The target is a cupin domain-containing protein from an unclassified Pseudomonas.

Target sequence: MSNTIHFKRDEMVYSSYGGQPLNRAAICRLVGTDESQTMGAGIAYFDDISINWTVLYDELIVVLEGEFELVLGETTIAAKPGDVIWIPEKTPLAYSGKKAKVFYALYPVNWSN

Starting binder: MSEEEMYREMIQYLEQLINDLEFMLGFGSASMSEEEIAEVKKQLKEARAMRKMYKQLLKAAQQ

The two are predicted to dock like this:
Amino acid sequence: MSNTIHFKRDEMVYSSYGGQPLNRAAICRLVGTDESQTMGAGIAYFDDISINWTVLYDELIVVLEGEFELVLGETTIAAKPGDVIWIPEKTPLAYSGKKAKVFYALYPVNWSN
Amino acid sequence: MSEEEMYREMIQYLEQLINDLEFMLGFGSASMSEEEIAEVKKQLKEARAMRKMYKQLLKAAQQ
């Protein structure tokens, strides 16, 4: 049985992402397989880095702070706080930005099973 | 160090480990044997089980 959880900003703890230093690429997983059987969610941070990835899930991104960039082959989407990006599964991309903080939601949460 | 603090630290360690293992499966699997992929999935399952346990212990300690 799952419960409502209030994730307070000042209590969020980040882990390195993509083998990069914490100040370059990081995530704070908020909703994972312990909390949900369907969607996952968290906060990601990118600064002066480009992380290649192919999403194995559907993803929604909301830009919270900074300048977020999503590289799609030869096209780059530059996004500002308040912008929303939909990314369908199997999209090859790179996550990038300048002091970019984003909220992400994804489905399914168990994509790595 | 308190029990609560210890559980939080274990959860942080496991979150980093899980994050690295998940990235390895998504990004690095093309260069891995079937045996290596199976081992990473086994480690991931074990790490998630431990993370769940420490989250339950932390919740109990906070009551």
């Amino acid at each position: 049985m799952s419960n409502t959880i209030h994730f307070k900003r000042d209590e969020m703890v980040y882990s390195s992402y993509g083998g990069q230093p914490l100040n370059r690429a990081a995530i704070c997983r908020l909703v994972g397989t312990d909390e949900s059987q369907t969607m996952g969610a968290g906060i990601a941070y990118f600064d002066d880095i480009s992380i290649n990835w192919t999403v194995l899930y559907d993803e929604l991104i909301v830009v919270l702070e900074g300048e977020f960039e999503l590289v799609l082959g030869e096209t780059t989407i530059a996004a500002k706080p308040g912008d929303v990006i939909w990314i369908p599964e199997k999209t090859p991309l790179a996550y990038s930005g300048k002091k970019a903080k984003v909220f992400y939601a994804l489905y399914p949460v168990n994509w790595s099973n | 160090m308190s029990e609560e603090e210890m559980y939080r630290e274990m959860i942080q360690y496991l979150e980093q480990l899980i994050n690295d293992l998940e990235f390895m499966l998504g990004f690095g699997s093309a260069s891995m044997s079937e045996e290596e992929i199976a081992e990473v999935k086994k480690q991931l399952k074990e790490a998630r089980a431990m993370r769940k346990m420490y989250k339950q212990l932390l919740k109990a300690a906070q009551q």

All structures and outcomes here are a model's predictions, and none has been checked by experiment.

## Mutant 1: E22L

E22, on the binder's first helix, formed a salt bridge with the target's R29 and rested against its W111. According to the prediction, E22L bound far worse than the incumbent, here the starting design. The model found no reliable placement for it. Leucine is greasy enough to suit a tryptophan, but cannot pair with arginine, so the lost charge probably mattered.

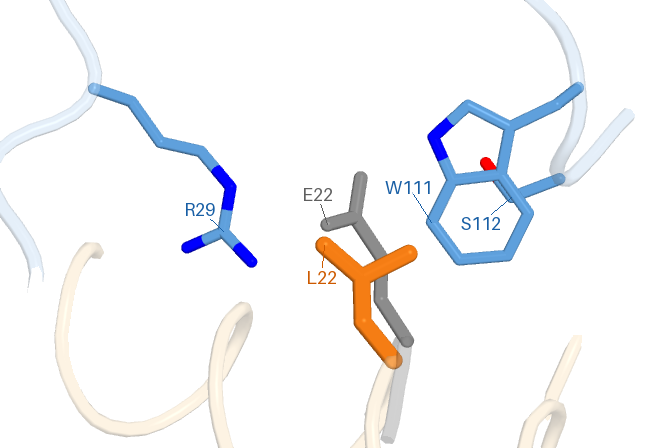
E22L near the target's R29, W111 and S112, with the old side chain gray, the new one orange and target residues blue. The close-ups each come from a single predicted structure, whose polar contacts are dashed; the description keeps to bonds found in a majority of the models.

## Mutant 2: E15R/R48K

E15, on the first helix, also paired with the target's R29, while R48, on the second, hydrogen-bonded to the target's S112 and N113. All told, E15R/R48K was predicted to bind much more weakly. K48 kept the bond to S112, but R15 merely grazed the target's S15. Putting a positive charge near R29 was the likelier problem, though the two mutations could not be separated here.

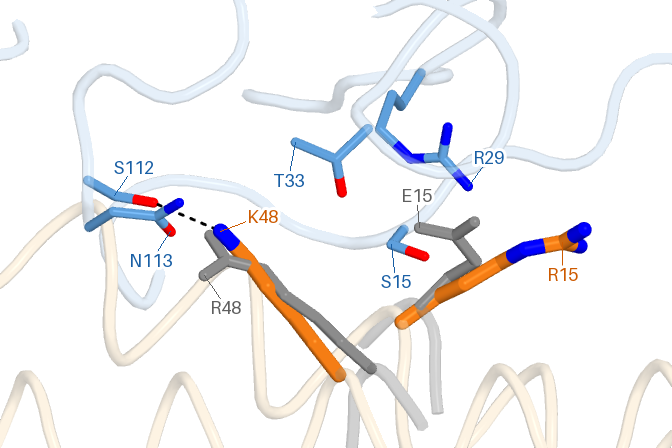
E15R/R48K with the target's S15, R29, T33, S112 and N113.

## Mutant 3: F27D

F27, in the loop between the binder's helices, lay against the target's N52 and W53. The modelled complex with F27D was tighter than the incumbent's, and this mutant took over. D27 touched only W53. A small polar residue may suit the loop better than an aromatic ring, but the contacts did not explain the gain.

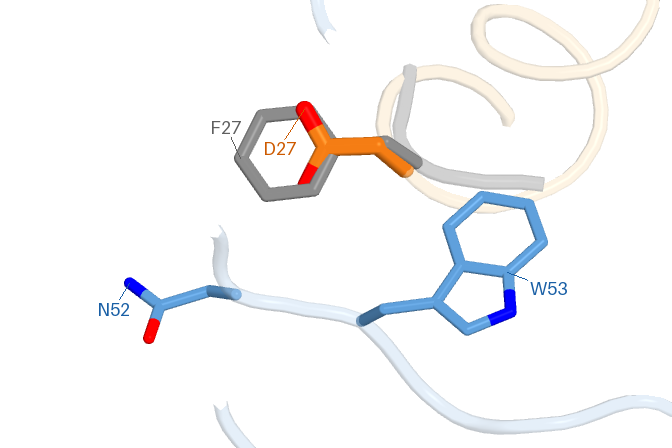
F27D beside the target's N52 and W53.

## Mutant 4: K52Y

The binder's K52, on the second helix, leaned on the target's D34. In the model, K52Y looked like neither a better nor a worse binder than the incumbent, and it was not kept. Tyrosine made the same contact, suggesting that this position did not need a positive charge.

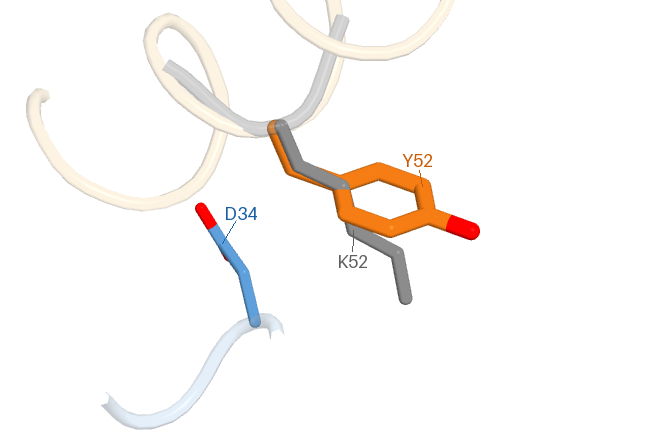
K52Y next to the target's D34.

## Mutant 5: E22K

This mutation reversed the charge of the binder's E22, which still paired with the target's R29 and touched W111. The prediction had E22K binding far worse than the incumbent. As with leucine, no dependable binding arrangement emerged. Lysine presumably replaced an attraction to R29 with a repulsion.

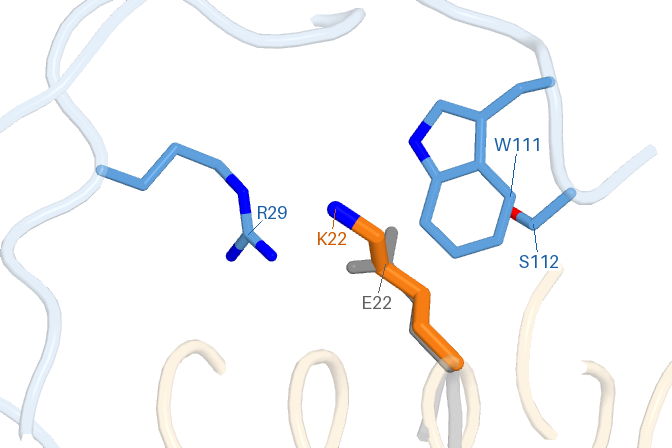
E22K laid onto the earlier design's pose, with the target's R29, W111 and S112.

## Mutant 6: E22S

Next, the same glutamate, spanning the target's R29 and W111, became a small neutral serine. Overall, E22S was expected to bind more weakly, though the drop was milder than for leucine or lysine. S22 still touched W111, but the salt bridge was gone. Serine probably fitted this partly polar spot more easily than those two, without supplying the charge.

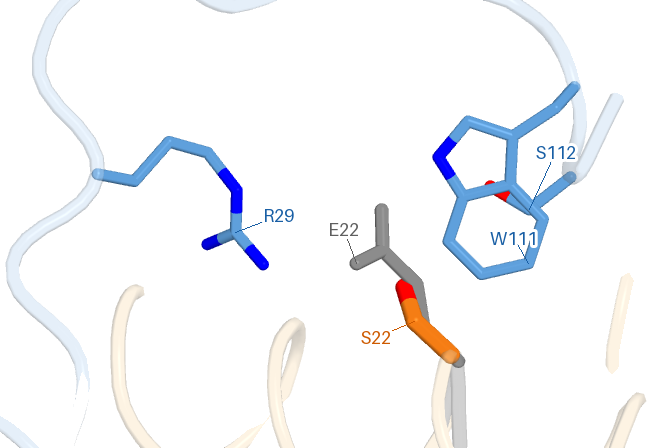
E22S with the target's R29, W111 and S112.

## Mutant 7: N19D/F23A

Both positions lay on the first helix. N19 hydrogen-bonded to the backbone of the target's S16 and touched I27, while F23 nestled among the target's Y17, G18, I51 and W53. The predicted complex with N19D/F23A was far looser than the incumbent's. The model could not settle on where the binder sat. Aspartate lacks asparagine's hydrogen-bond donor and alanine lacks the ring, so either could have contributed.

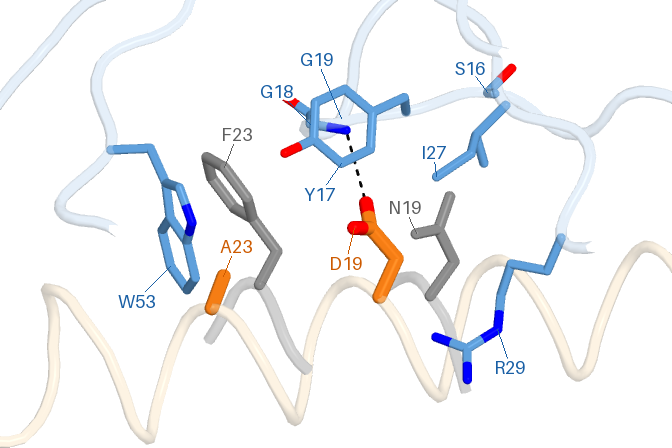
N19D/F23A among the target's S16, Y17, G18, I27, R29 and W53.

## Mutant 8: E22Y/F23H

This pair replaced the binder's E22, partner to the target's R29 and W111, and F23, the ring in the patch around the target's I51 and W53. E22Y/F23H looked like a much worse binder than the incumbent in the model. Y22 lay against W111 and S112 without a salt bridge, and H23 retained only G18. Ring-shaped replacements apparently could not stand in for both a charge pair and a hydrophobic anchor, though each mutation's share was unclear.

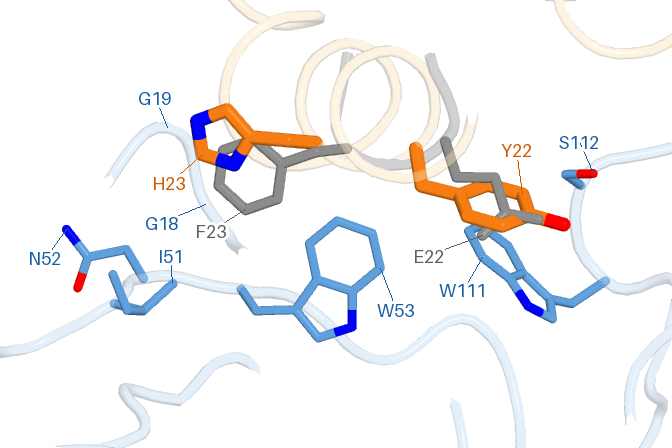
E22Y/F23H with the target's G18, I51, N52, W53, W111 and S112.

## Mutant 9: F23A

Here the binder's F23 changed alone, giving up the ring that met the target's Y17, G18, I51 and W53. By the prediction, F23A bound far worse than the incumbent. Alanine only brushed W53, which suggested that this largely hydrophobic patch needed a bulky nonpolar group. Losing the ring could by itself have accounted for the N19D/F23A result.

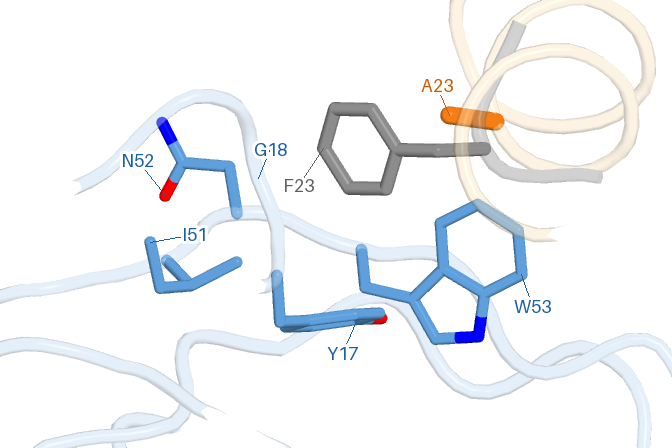
F23A facing the target's Y17, G18, I51, N52 and W53.

## Mutant 10: Q12L/E15H

In the incumbent, Q12 on the first helix touched the target's V13 and hydrogen-bonded to S15 and the backbone of Y14. A turn along, the binder's E15 paired with the target's R29. Taken together, Q12L/E15H was computed to bind much more weakly. L12 kept only the V13 contact, H15 hardly reached the target, and the binder's N19 lost its hold on S16 and I27. Both mutations removed polar interactions, so neither could be singled out.

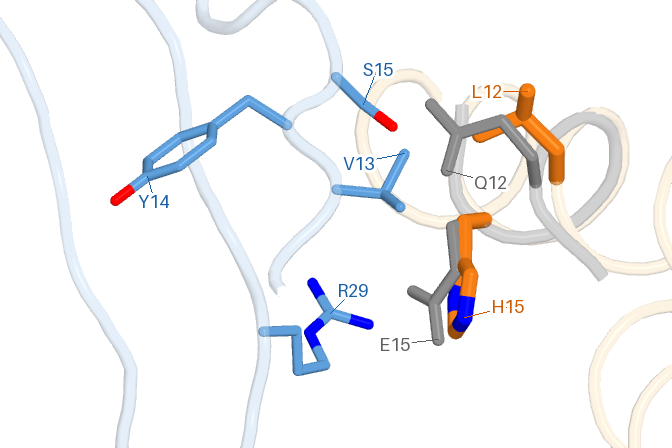
Q12L/E15H near the target's V13, Y14, S15 and R29.

## Mutant 11: E15K

This time the binder's E15, with its salt bridge to the target's R29, was the only residue changed. The modelled E15K complex was far less tight than the incumbent's. K15 just skimmed the target's S15, and the binder's N19 and D27 lost contacts too. The missing salt bridge, perhaps compounded by repulsion, seemed to unsettle the helix's fit.

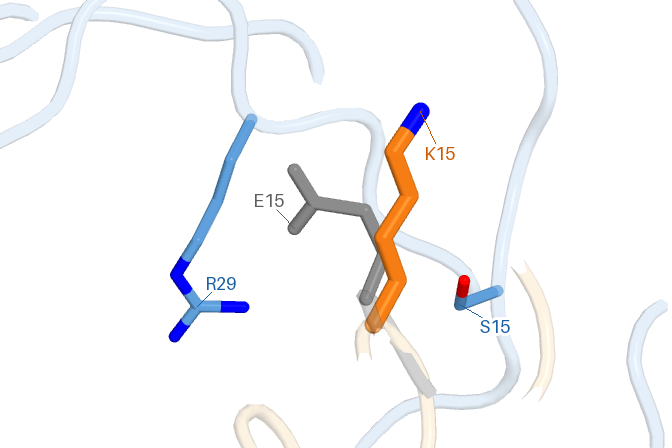
E15K with the target's S15 and R29.

## Mutant 12: E15S

Serine offered a neutral replacement for the same glutamate opposite the target's R29. In the prediction, E15S looked like a far worse binder than the incumbent. The serine made almost no contact. Since it carried no charge to repel R29, the simplest reading of all the mutants at position 15 was that the salt bridge itself was needed.

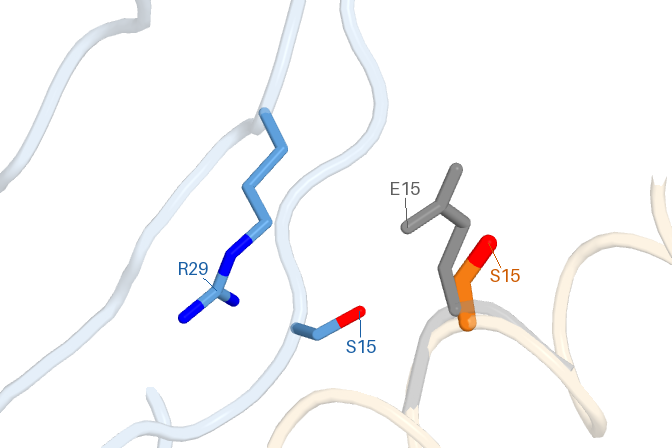
E15S with the target's S15 and R29.

## Mutant 13: G26V

The binder's G26, at the end of the first helix, lightly touched the target's W53 and L56. According to the model, G26V bound worse than the incumbent. Valine reached the target's W53, T54 and W111, but the binder's F23 lost Y17 and D27 lost W53. The branched side chain probably crowded a place where the helix needed to lie close.

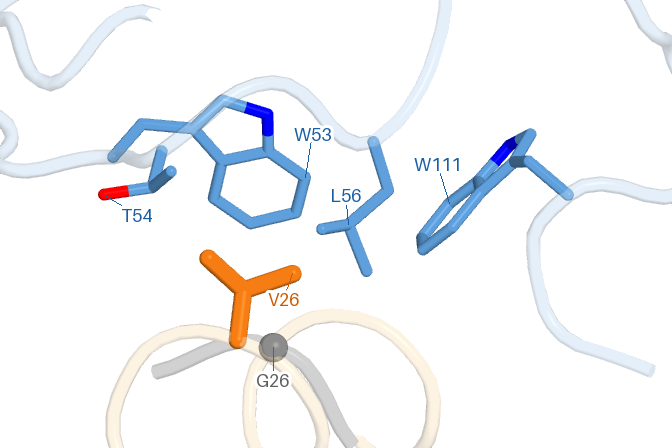
G26V among the target's W53, T54, L56 and W111.

## Mutant 14: R51E

R51, on the binder's second helix, hydrogen-bonded to the target's T33 and formed a salt bridge with D34, while sitting near the like-charged R29. On balance, R51E was predicted to bind more weakly. E51 lost both bonds and placed its negative charge beside D34. Pairing with that aspartate evidently counted for more than avoiding R29.

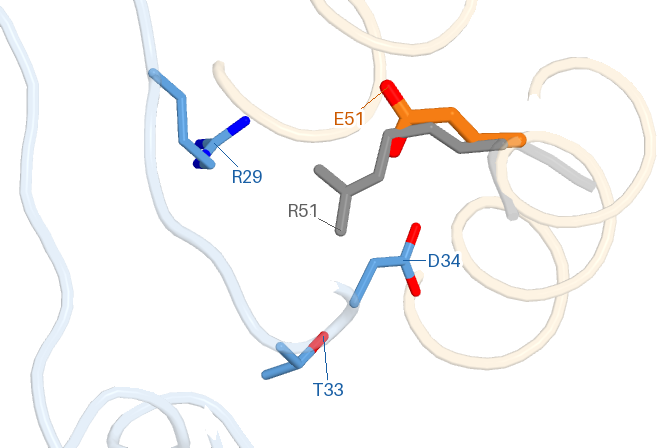
R51E with the target's R29, T33 and D34.

## Mutant 15: N19T/R48Q

The binder's N19 bonded to the backbone of the target's S16 and touched I27, and its R48 bonded to the target's S112 and N113. The computed complex with N19T/R48Q was tighter than the incumbent's, so both mutations joined F27D. T19 lay against the target's Y17 and I27, Q48 made only glancing contacts, and the binder's E15 now also pressed against R29. Threonine's methyl group may have suited those hydrophobic neighbours, but neither mutation was tested alone.

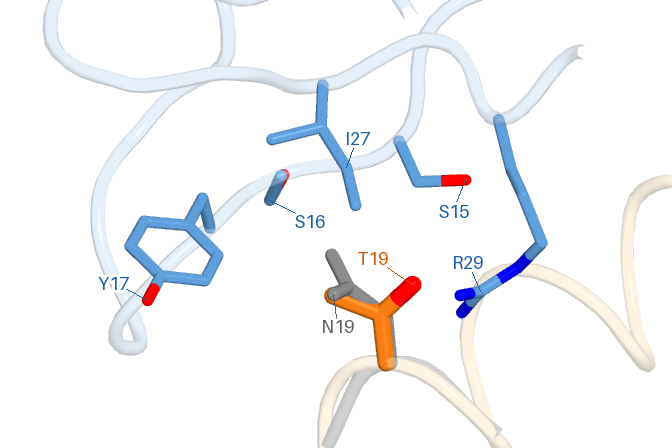
N19T near the target's S15, S16, Y17, I27 and R29.

## Mutant 16: L44I

L44, on the second helix, scarcely reached the target's S112. L44I looked like a better binder than the incumbent in the model, and it was kept. I44 settled against S112. The binder's E22 gained a hydrogen bond to that serine and the F23 backbone gained one to W53, although D27 lost its W53 contact. Isoleucine branches closer to the backbone, which may have helped both helices seat.

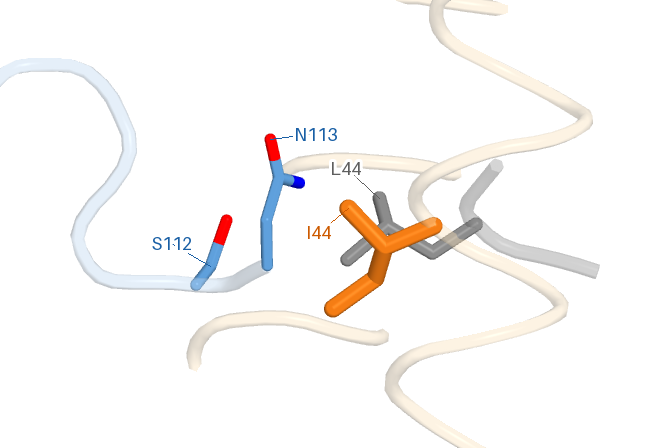
L44I beside the target's S112 and N113.

## What the target wants

The best design carried N19T/F27D/L44I/R48Q and was predicted to bind far better than the start.

Final binder: MSEEEMYREMIQYLEQLITDLEFMLGDGSASMSEEEIAEVKKQIKEAQAMRKMYKQLLKAAQQ

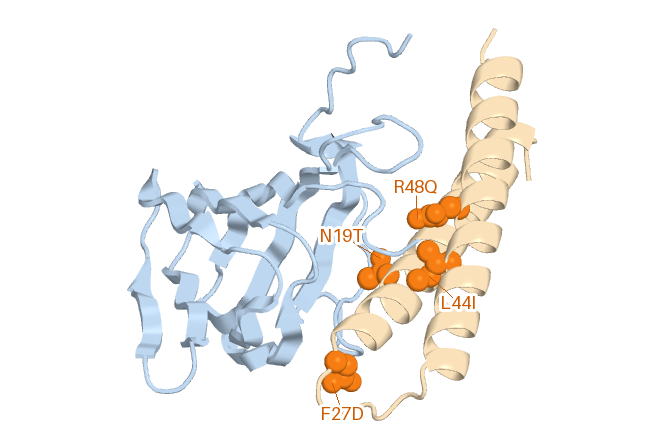
The final complex, with the target pale blue, the binder pale orange and the side chains that differ from the start as orange spheres.

The predictions favor a first helix with glutamates at 15 and 22, both paired with the target's R29, and a large hydrophobic ring at 23 against the target's Y17, G18, I51 and W53. They also favor glycine at 26, whose backbone bonded to that of the target's T54 in the final model. The binder's Q12 and Q16 added hydrogen bonds to the target's backbone, though their individual worth was not tested.

On the second helix, the predictions favor a positive residue at 51 facing the target's D34, and isoleucine at 44 against S112. The binder's K55 also paired with D34 and E35, while position 52 accepted lysine or tyrosine. Aspartate was preferred to phenylalanine at loop position 27, and T19 and Q48 were favored as a pair.

The changes to avoid, by these predictions, are removing either acid that faces R29, shrinking the ring at 23, adding bulk at 26 and putting an acid at 51.